# Nanobody side-chain replacements against a DUF4265 protein

The target was a DUF4265 domain-containing protein from Actinomycetes, of which the sequence used may be a single domain.

Target sequence: MLNVTDIPAAEHPHSFPELTITRCCFSPAQSPFFTYGICYLDVVTIDSAHLVASVVQKSGHRTLRVALVADHQDRNQLHELLHGKVVEAALPHEWLQSTYLSVDLPPGTDPATLREALKAPAQAGALHWEIDS

Starting binder, a 120-residue nanobody (VHH): QVQLVETGGGLVQAGGSLRLSCAASGNISSISLMGWFRQAPGKQRELVAAISSSGNTNYADSVKGRFTISRDNTKGSVYLQMNSLKPEDTAVYYCAAEDKYNKSGSYDYWGRGTQVTVSS

The target site included a helical stretch from H79 to A89, the loop at A90 to P92 and the strand at H93 to W95. Numbering is sequential along each chain and follows no antibody scheme.

All structures and binding effects were model predictions, and experiments might show otherwise. The starting binder had no reliable pose. Each variant was built from, and compared with, the best design up to that point, called the working design.

## 1. E98M and K103R

The binder carrying E98M and K103R, both in CDR3, was predicted to outperform the starting design. A pose emerged in which M98 packed against target H93. Binder R103 formed a salt bridge with target E80, hydrogen-bonded to H79 and H83, packed against both histidines and W95, and made a main-chain hydrogen bond with the W95 backbone.

Methionine offers a flexible nonpolar surface, and arginine's flat, charged tip suits both acids and aromatic rings. Neither could be credited separately, and both were carried forward.

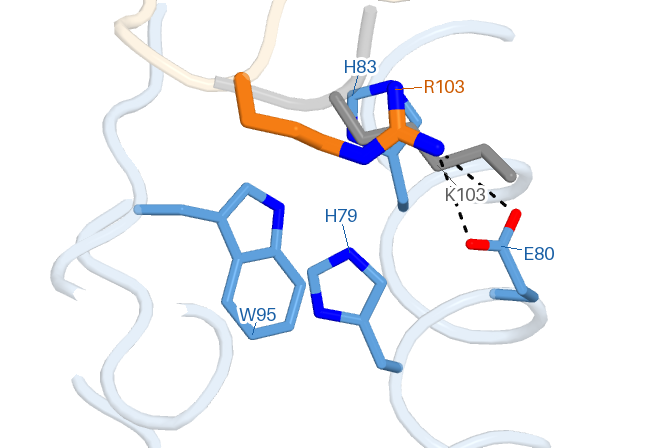
K103R is shown with target H79, E80, H83 and W95, with the old side chain gray, the new one orange and target residues blue. These views use one predicted model apiece and draw its polar contacts as dashes; some don't hold up in repeat predictions, and the text doesn't count them.

## 2. S32D

Predicted binding strength for S32D, in CDR1, was far lower than for the working design. The serine had grazed target V87, whereas aspartate left no reliable pose. A negative charge was probably ill suited to this nonpolar neighbor.

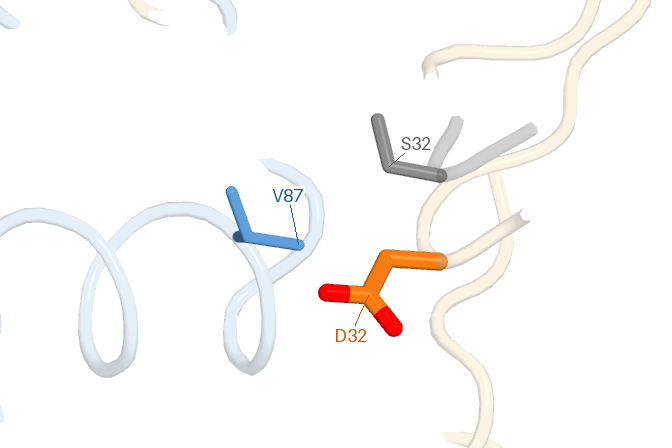
S32D is shown with target V87.

## 3. S32Y

For S32Y, the computed result was a large loss of binding. Serine's faint contact with target V87 gave way to an unresolved pose, suggesting too little room for an aromatic ring.

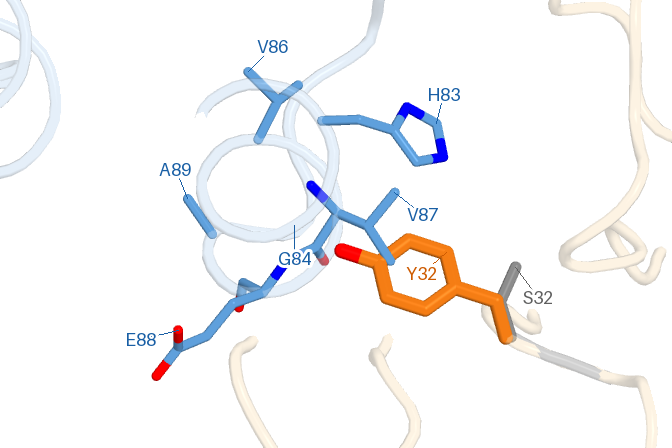
S32Y, laid onto the earlier design's pose, is shown with target H83, G84 and V86 to A89.

## 4. S32T

S32T was predicted to improve binding. Threonine packed against target V87, which serine had only brushed, and the backbone of binder S54 gained a hydrogen bond to target E88. The added methyl group plausibly filled a small gap without aspartate's charge or tyrosine's bulk. T32 entered the working design.

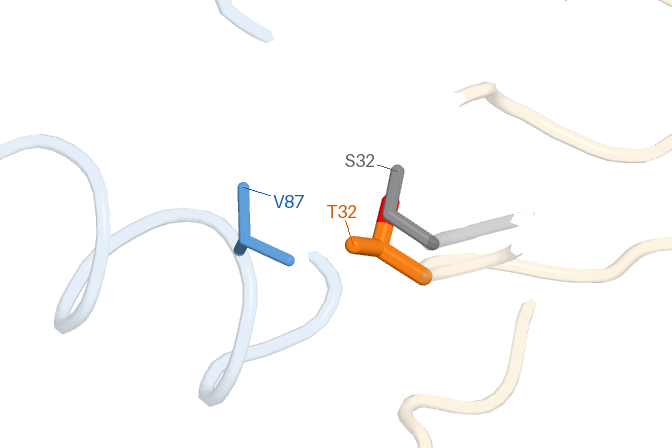
S32T is shown with target V87.

## 5. R103W

The binder carrying R103W fell far short of the working design in predicted binding. Arginine had engaged target H79, E80, H83 and W95, but tryptophan gave no dependable pose. A rigid, neutral ring cannot form the E80 salt bridge and may also have fitted poorly.

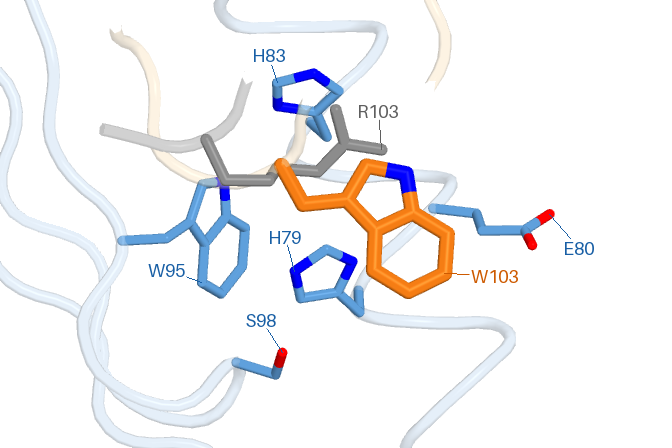
R103W is shown with target H79, E80, H83, W95 and S98.

## 6. T57W

Modelled binding strength for T57W, in CDR2, was far below that of the working design. Threonine had lain at the edge of target A89 and A90, and tryptophan left the pose uncertain. So light a contact explained little, although the large ring may have disturbed neighboring CDR2 residues.

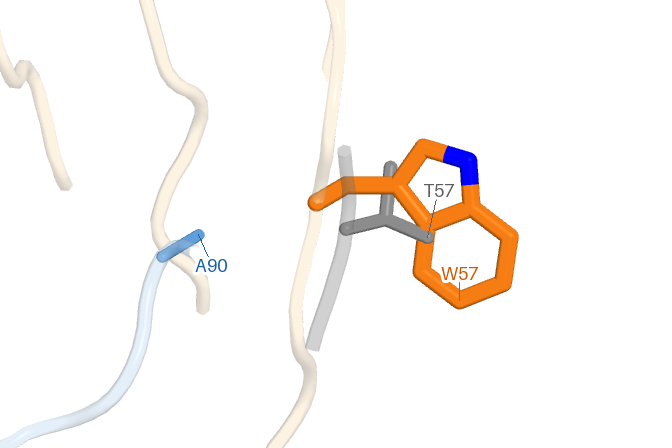
T57W is shown with target A90.

## 7. L33A

For L33A, in CDR1, the prediction was a large loss of binding. Leucine had packed against target V87 and A90, and no reliable pose remained with alanine. A lone methyl group was probably too short to cover this nonpolar patch.

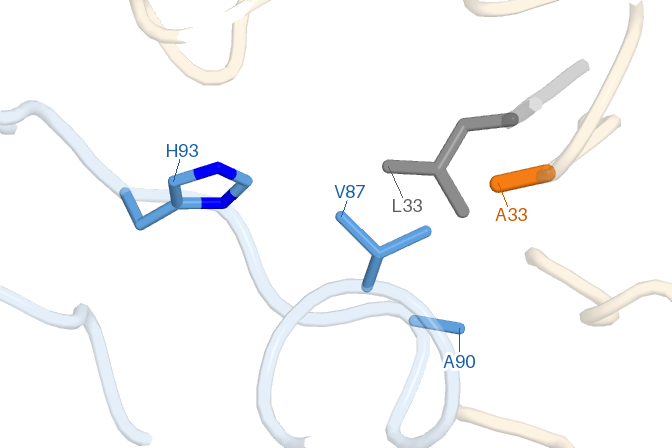
L33A is shown with target V87, A90 and H93.

## 8. S53V

S53V, in CDR2, was predicted to impair binding. Serine had hydrogen-bonded to target E88, which valine, lacking a hydroxyl, only skimmed. Binder T32 and N56 also lost their packing on target V87 and A89, respectively, and R103 lost its hydrogen bond to H79. A new bond from the binder's N102 backbone to target H83 apparently did not compensate.

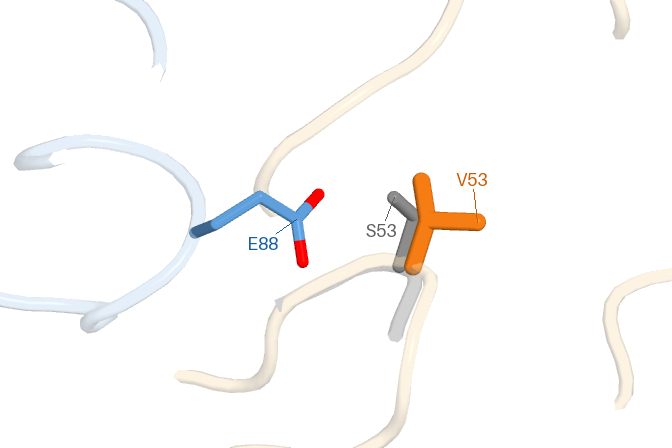
S53V is shown with target E88.

## 9. N58W and R103L

The binder carrying N58W in CDR2 and R103L in CDR3 was predicted to bind far less well than the working design. Asparagine had packed on target A90 and hydrogen-bonded to its backbone, while arginine had held the region around E80. With both replaced, no trustworthy pose was found, and this variant alone could not apportion the loss.

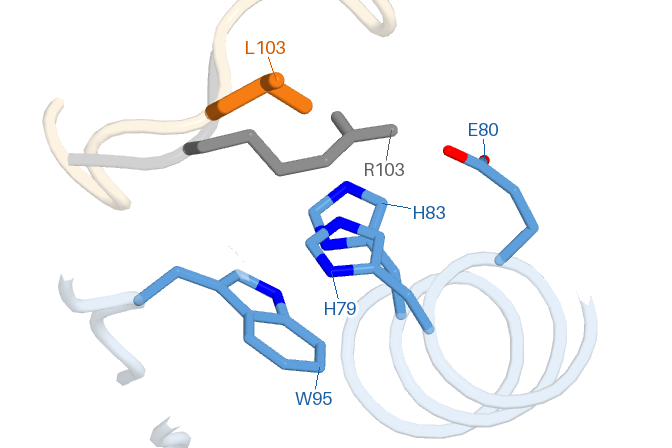
R103L, laid onto the earlier design's pose, is shown with target H79, E80, H83 and W95.

## 10. R103L

Predicted binding strength for R103L alone was lower than for the working design. Leucine packed against target H79, E80 and H83 and hydrogen-bonded to the histidines through its backbone, but the salt bridge and W95 contacts disappeared. Binder T32 and M98 lost their packing, while binder D61 and the N102 backbone gained hydrogen bonds to target H61 and H83, respectively.

A flexible aliphatic chain thus seemed to fit here without replacing arginine's polar interactions. The milder loss implied that N58W had added to the damage in variant 9.

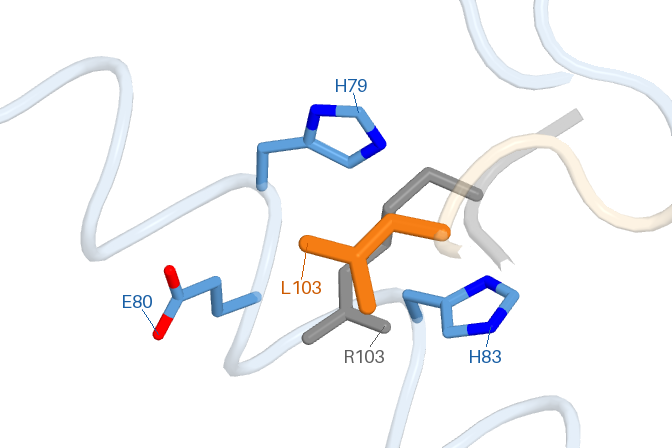
R103L is shown with target H79, E80 and H83, with the old binder laid onto the new pose.

## 11. S54T

For S54T, in CDR2, the computed result was a loss of binding. Threonine kept serine's side-chain hydrogen bond to target E88, but the bond from the binder backbone was lost. Branching close to the main chain may have shifted the loop.

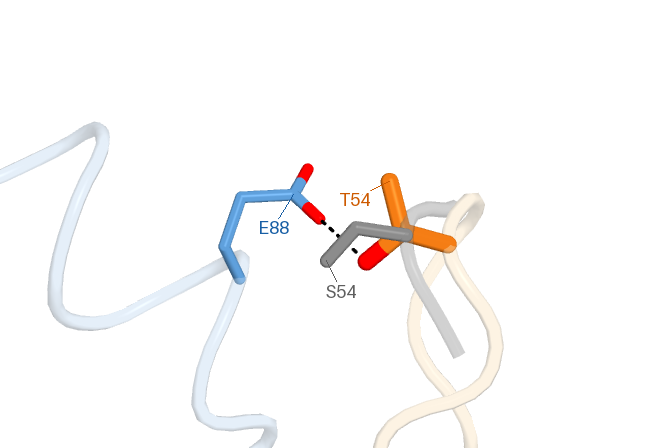
S54T is shown with target E88.

## 12. R103Y

R103Y was predicted to impair binding severely. Arginine's network with target H79, E80, H83 and W95 gave way to an undetermined pose. Like tryptophan, tyrosine removed the charge and added a rigid ring, a combination apparently less tolerable than leucine.

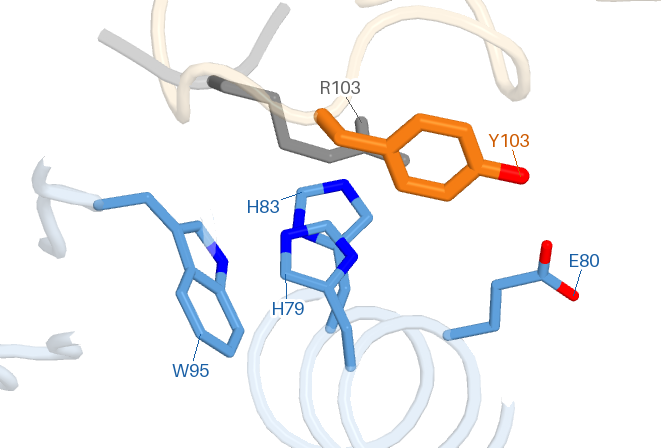
R103Y is shown with target H79, E80, H83 and W95.

## 13. A50P

The binder carrying A50P, in CDR2, outperformed the working design in predicted binding. Proline packed against target A90, which alanine had scarcely reached. Binder N58 traded its packing on A90 for packing on target P106 and gained a hydrogen bond to the A89 backbone.

Proline's compact nonpolar ring probably fitted A90 more closely and may have stiffened the start of CDR2. The bond from the binder's S54 backbone to target E88 was lost, so it was evidently dispensable in this setting. P50 was carried forward.

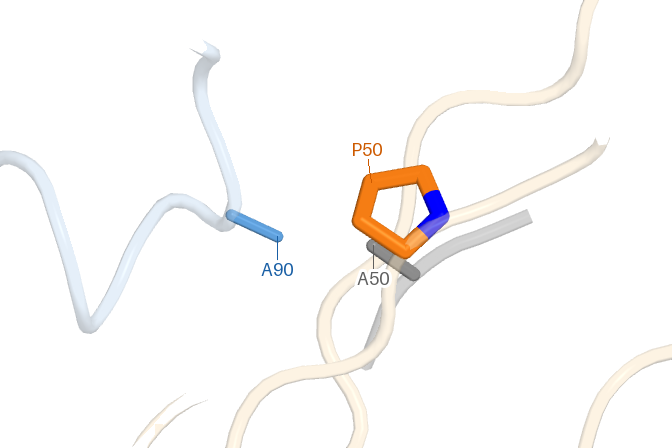
A50P is shown with target A90.

## 14. N58W and R103N

Modelled binding strength for N58W with R103N was far lower than for the working design. The pose shifted, and neither new residue kept a stable target contact. Gone were N58's contacts with target A89, A90 and P106, the R103 network, and the packing of binder T32 and N56. Tryptophan lacks asparagine's compact amide, and asparagine lacks arginine's reach and charge, so either replacement could have contributed.

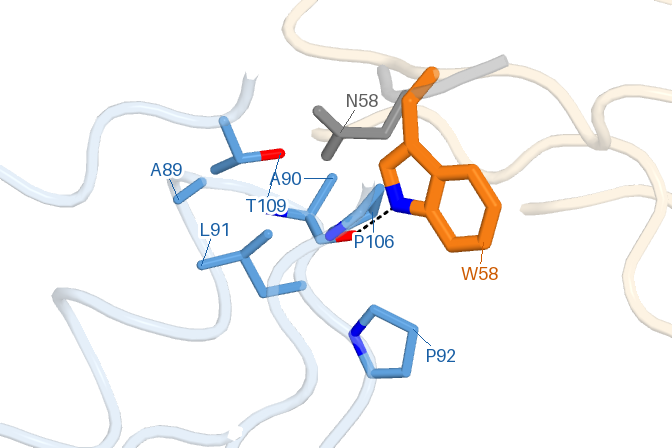
N58W is shown with target A89 to P92, P106 and T109.

## 15. L33W

For L33W, the prediction was a large loss of binding. The nanobody adopted a different pose, with tryptophan against target H128, W129 and E130 instead of leucine's partners, V87 and A90. Together with L33A, this suggested that the original patch required a medium-sized side chain.

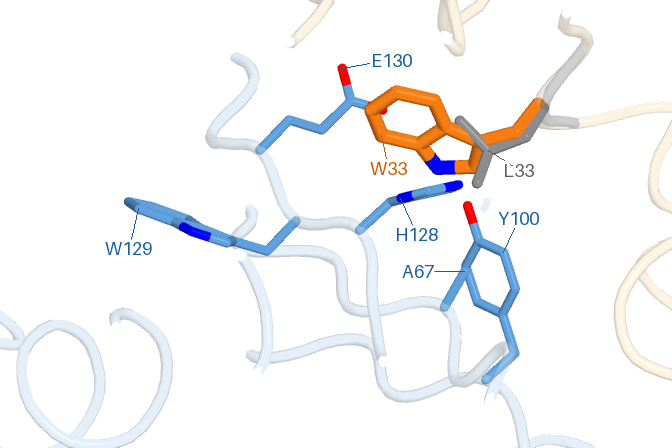
L33W is shown with target A67, Y100, H128, W129 and E130, with the old binder laid onto the new pose.

## 16. N56Y and S104N

N56Y in CDR2 and S104N in CDR3 were together predicted to impair binding severely. Binder N56 had hydrogen-bonded to the target's E88 backbone and packed on A89, while S104 had lightly touched H93 and E94. No reliable pose remained. Losing the N56 amide was a plausible cause, but neither replacement was tested alone.

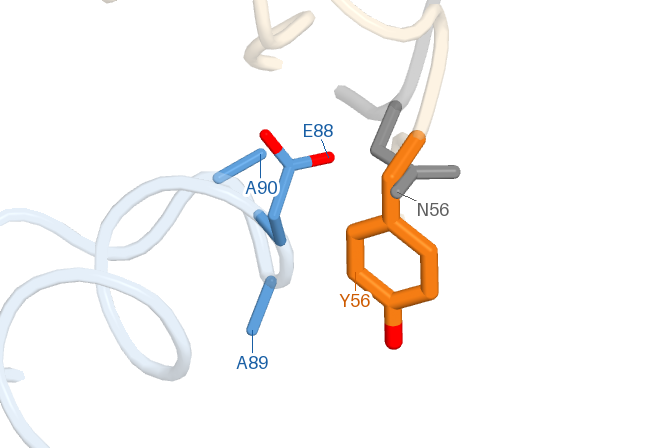
N56Y is shown with target E88, A89 and A90.

## 17. L33A with P50 present

The binder carrying L33A, now alongside P50, again fell far short of the working design in predicted binding. Leucine's packing on target V87 and A90 was removed, and the pose became uncertain. Proline's contact with A90 apparently could not stand in for it.

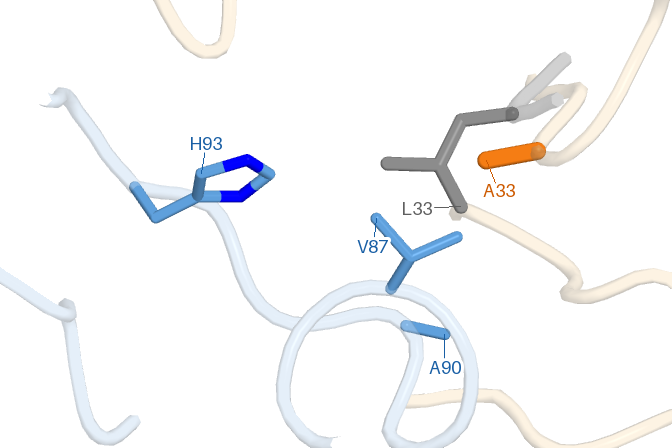
L33A is shown with target V87, A90 and H93.

## 18. S52R

Predicted binding strength for S52R, in CDR2, was far lower than for the working design. Serine had packed against target E88 and hydrogen-bonded to its backbone, whereas arginine yielded no dependable pose. Although its charge complements glutamate, arginine was probably too large to sit so near the target's main chain.

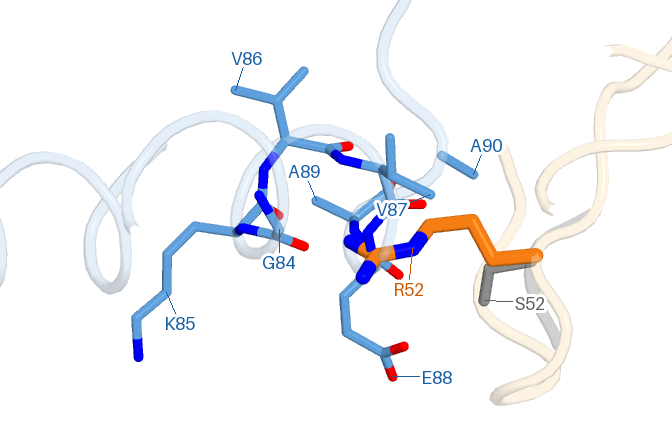
S52R, laid onto the earlier design's pose, is shown with target G84 to A90.

## Final design and the target's preferences

The best design was variant 13, carrying S32T, A50P, E98M and K103R. It was predicted to bind far better than the starting nanobody, and its interface was modelled with moderate confidence.

Final sequence: QVQLVETGGGLVQAGGSLRLSCAASGNISSITLMGWFRQAPGKQRELVAPISSSGNTNYADSVKGRFTISRDNTKGSVYLQMNSLKPEDTAVYYCAAMDKYNRSGSYDYWGRGTQVTVSS

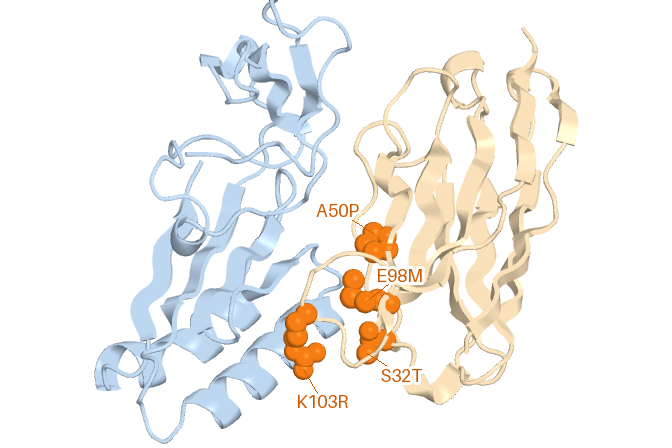
The whole final complex is shown with the target pale blue, the binder pale orange and side chains that differ from the start as orange spheres.

The predictions favored arginine at binder position 103, where it paired with target E80 and contacted H79, H83 and W95. Binder M98 covered target H93, and framework Q44 hydrogen-bonded to target T20 and T22, although neither position was varied alone.

Target V87 and A90 favored closely fitted nonpolar surfaces, supplied by binder T32, L33 and P50. Target E88 and the backbone from E88 to A90 were met by small polar side chains at binder positions 52, 54, 56 and 58, and serine was also preferred to valine at 53.

The predictions argued against aromatic rings at binder positions 32, 33, 57 and 103, and probably at 58. They also disfavored the charged replacements tried at 32 and 52, branching at 54, and shortening of L33.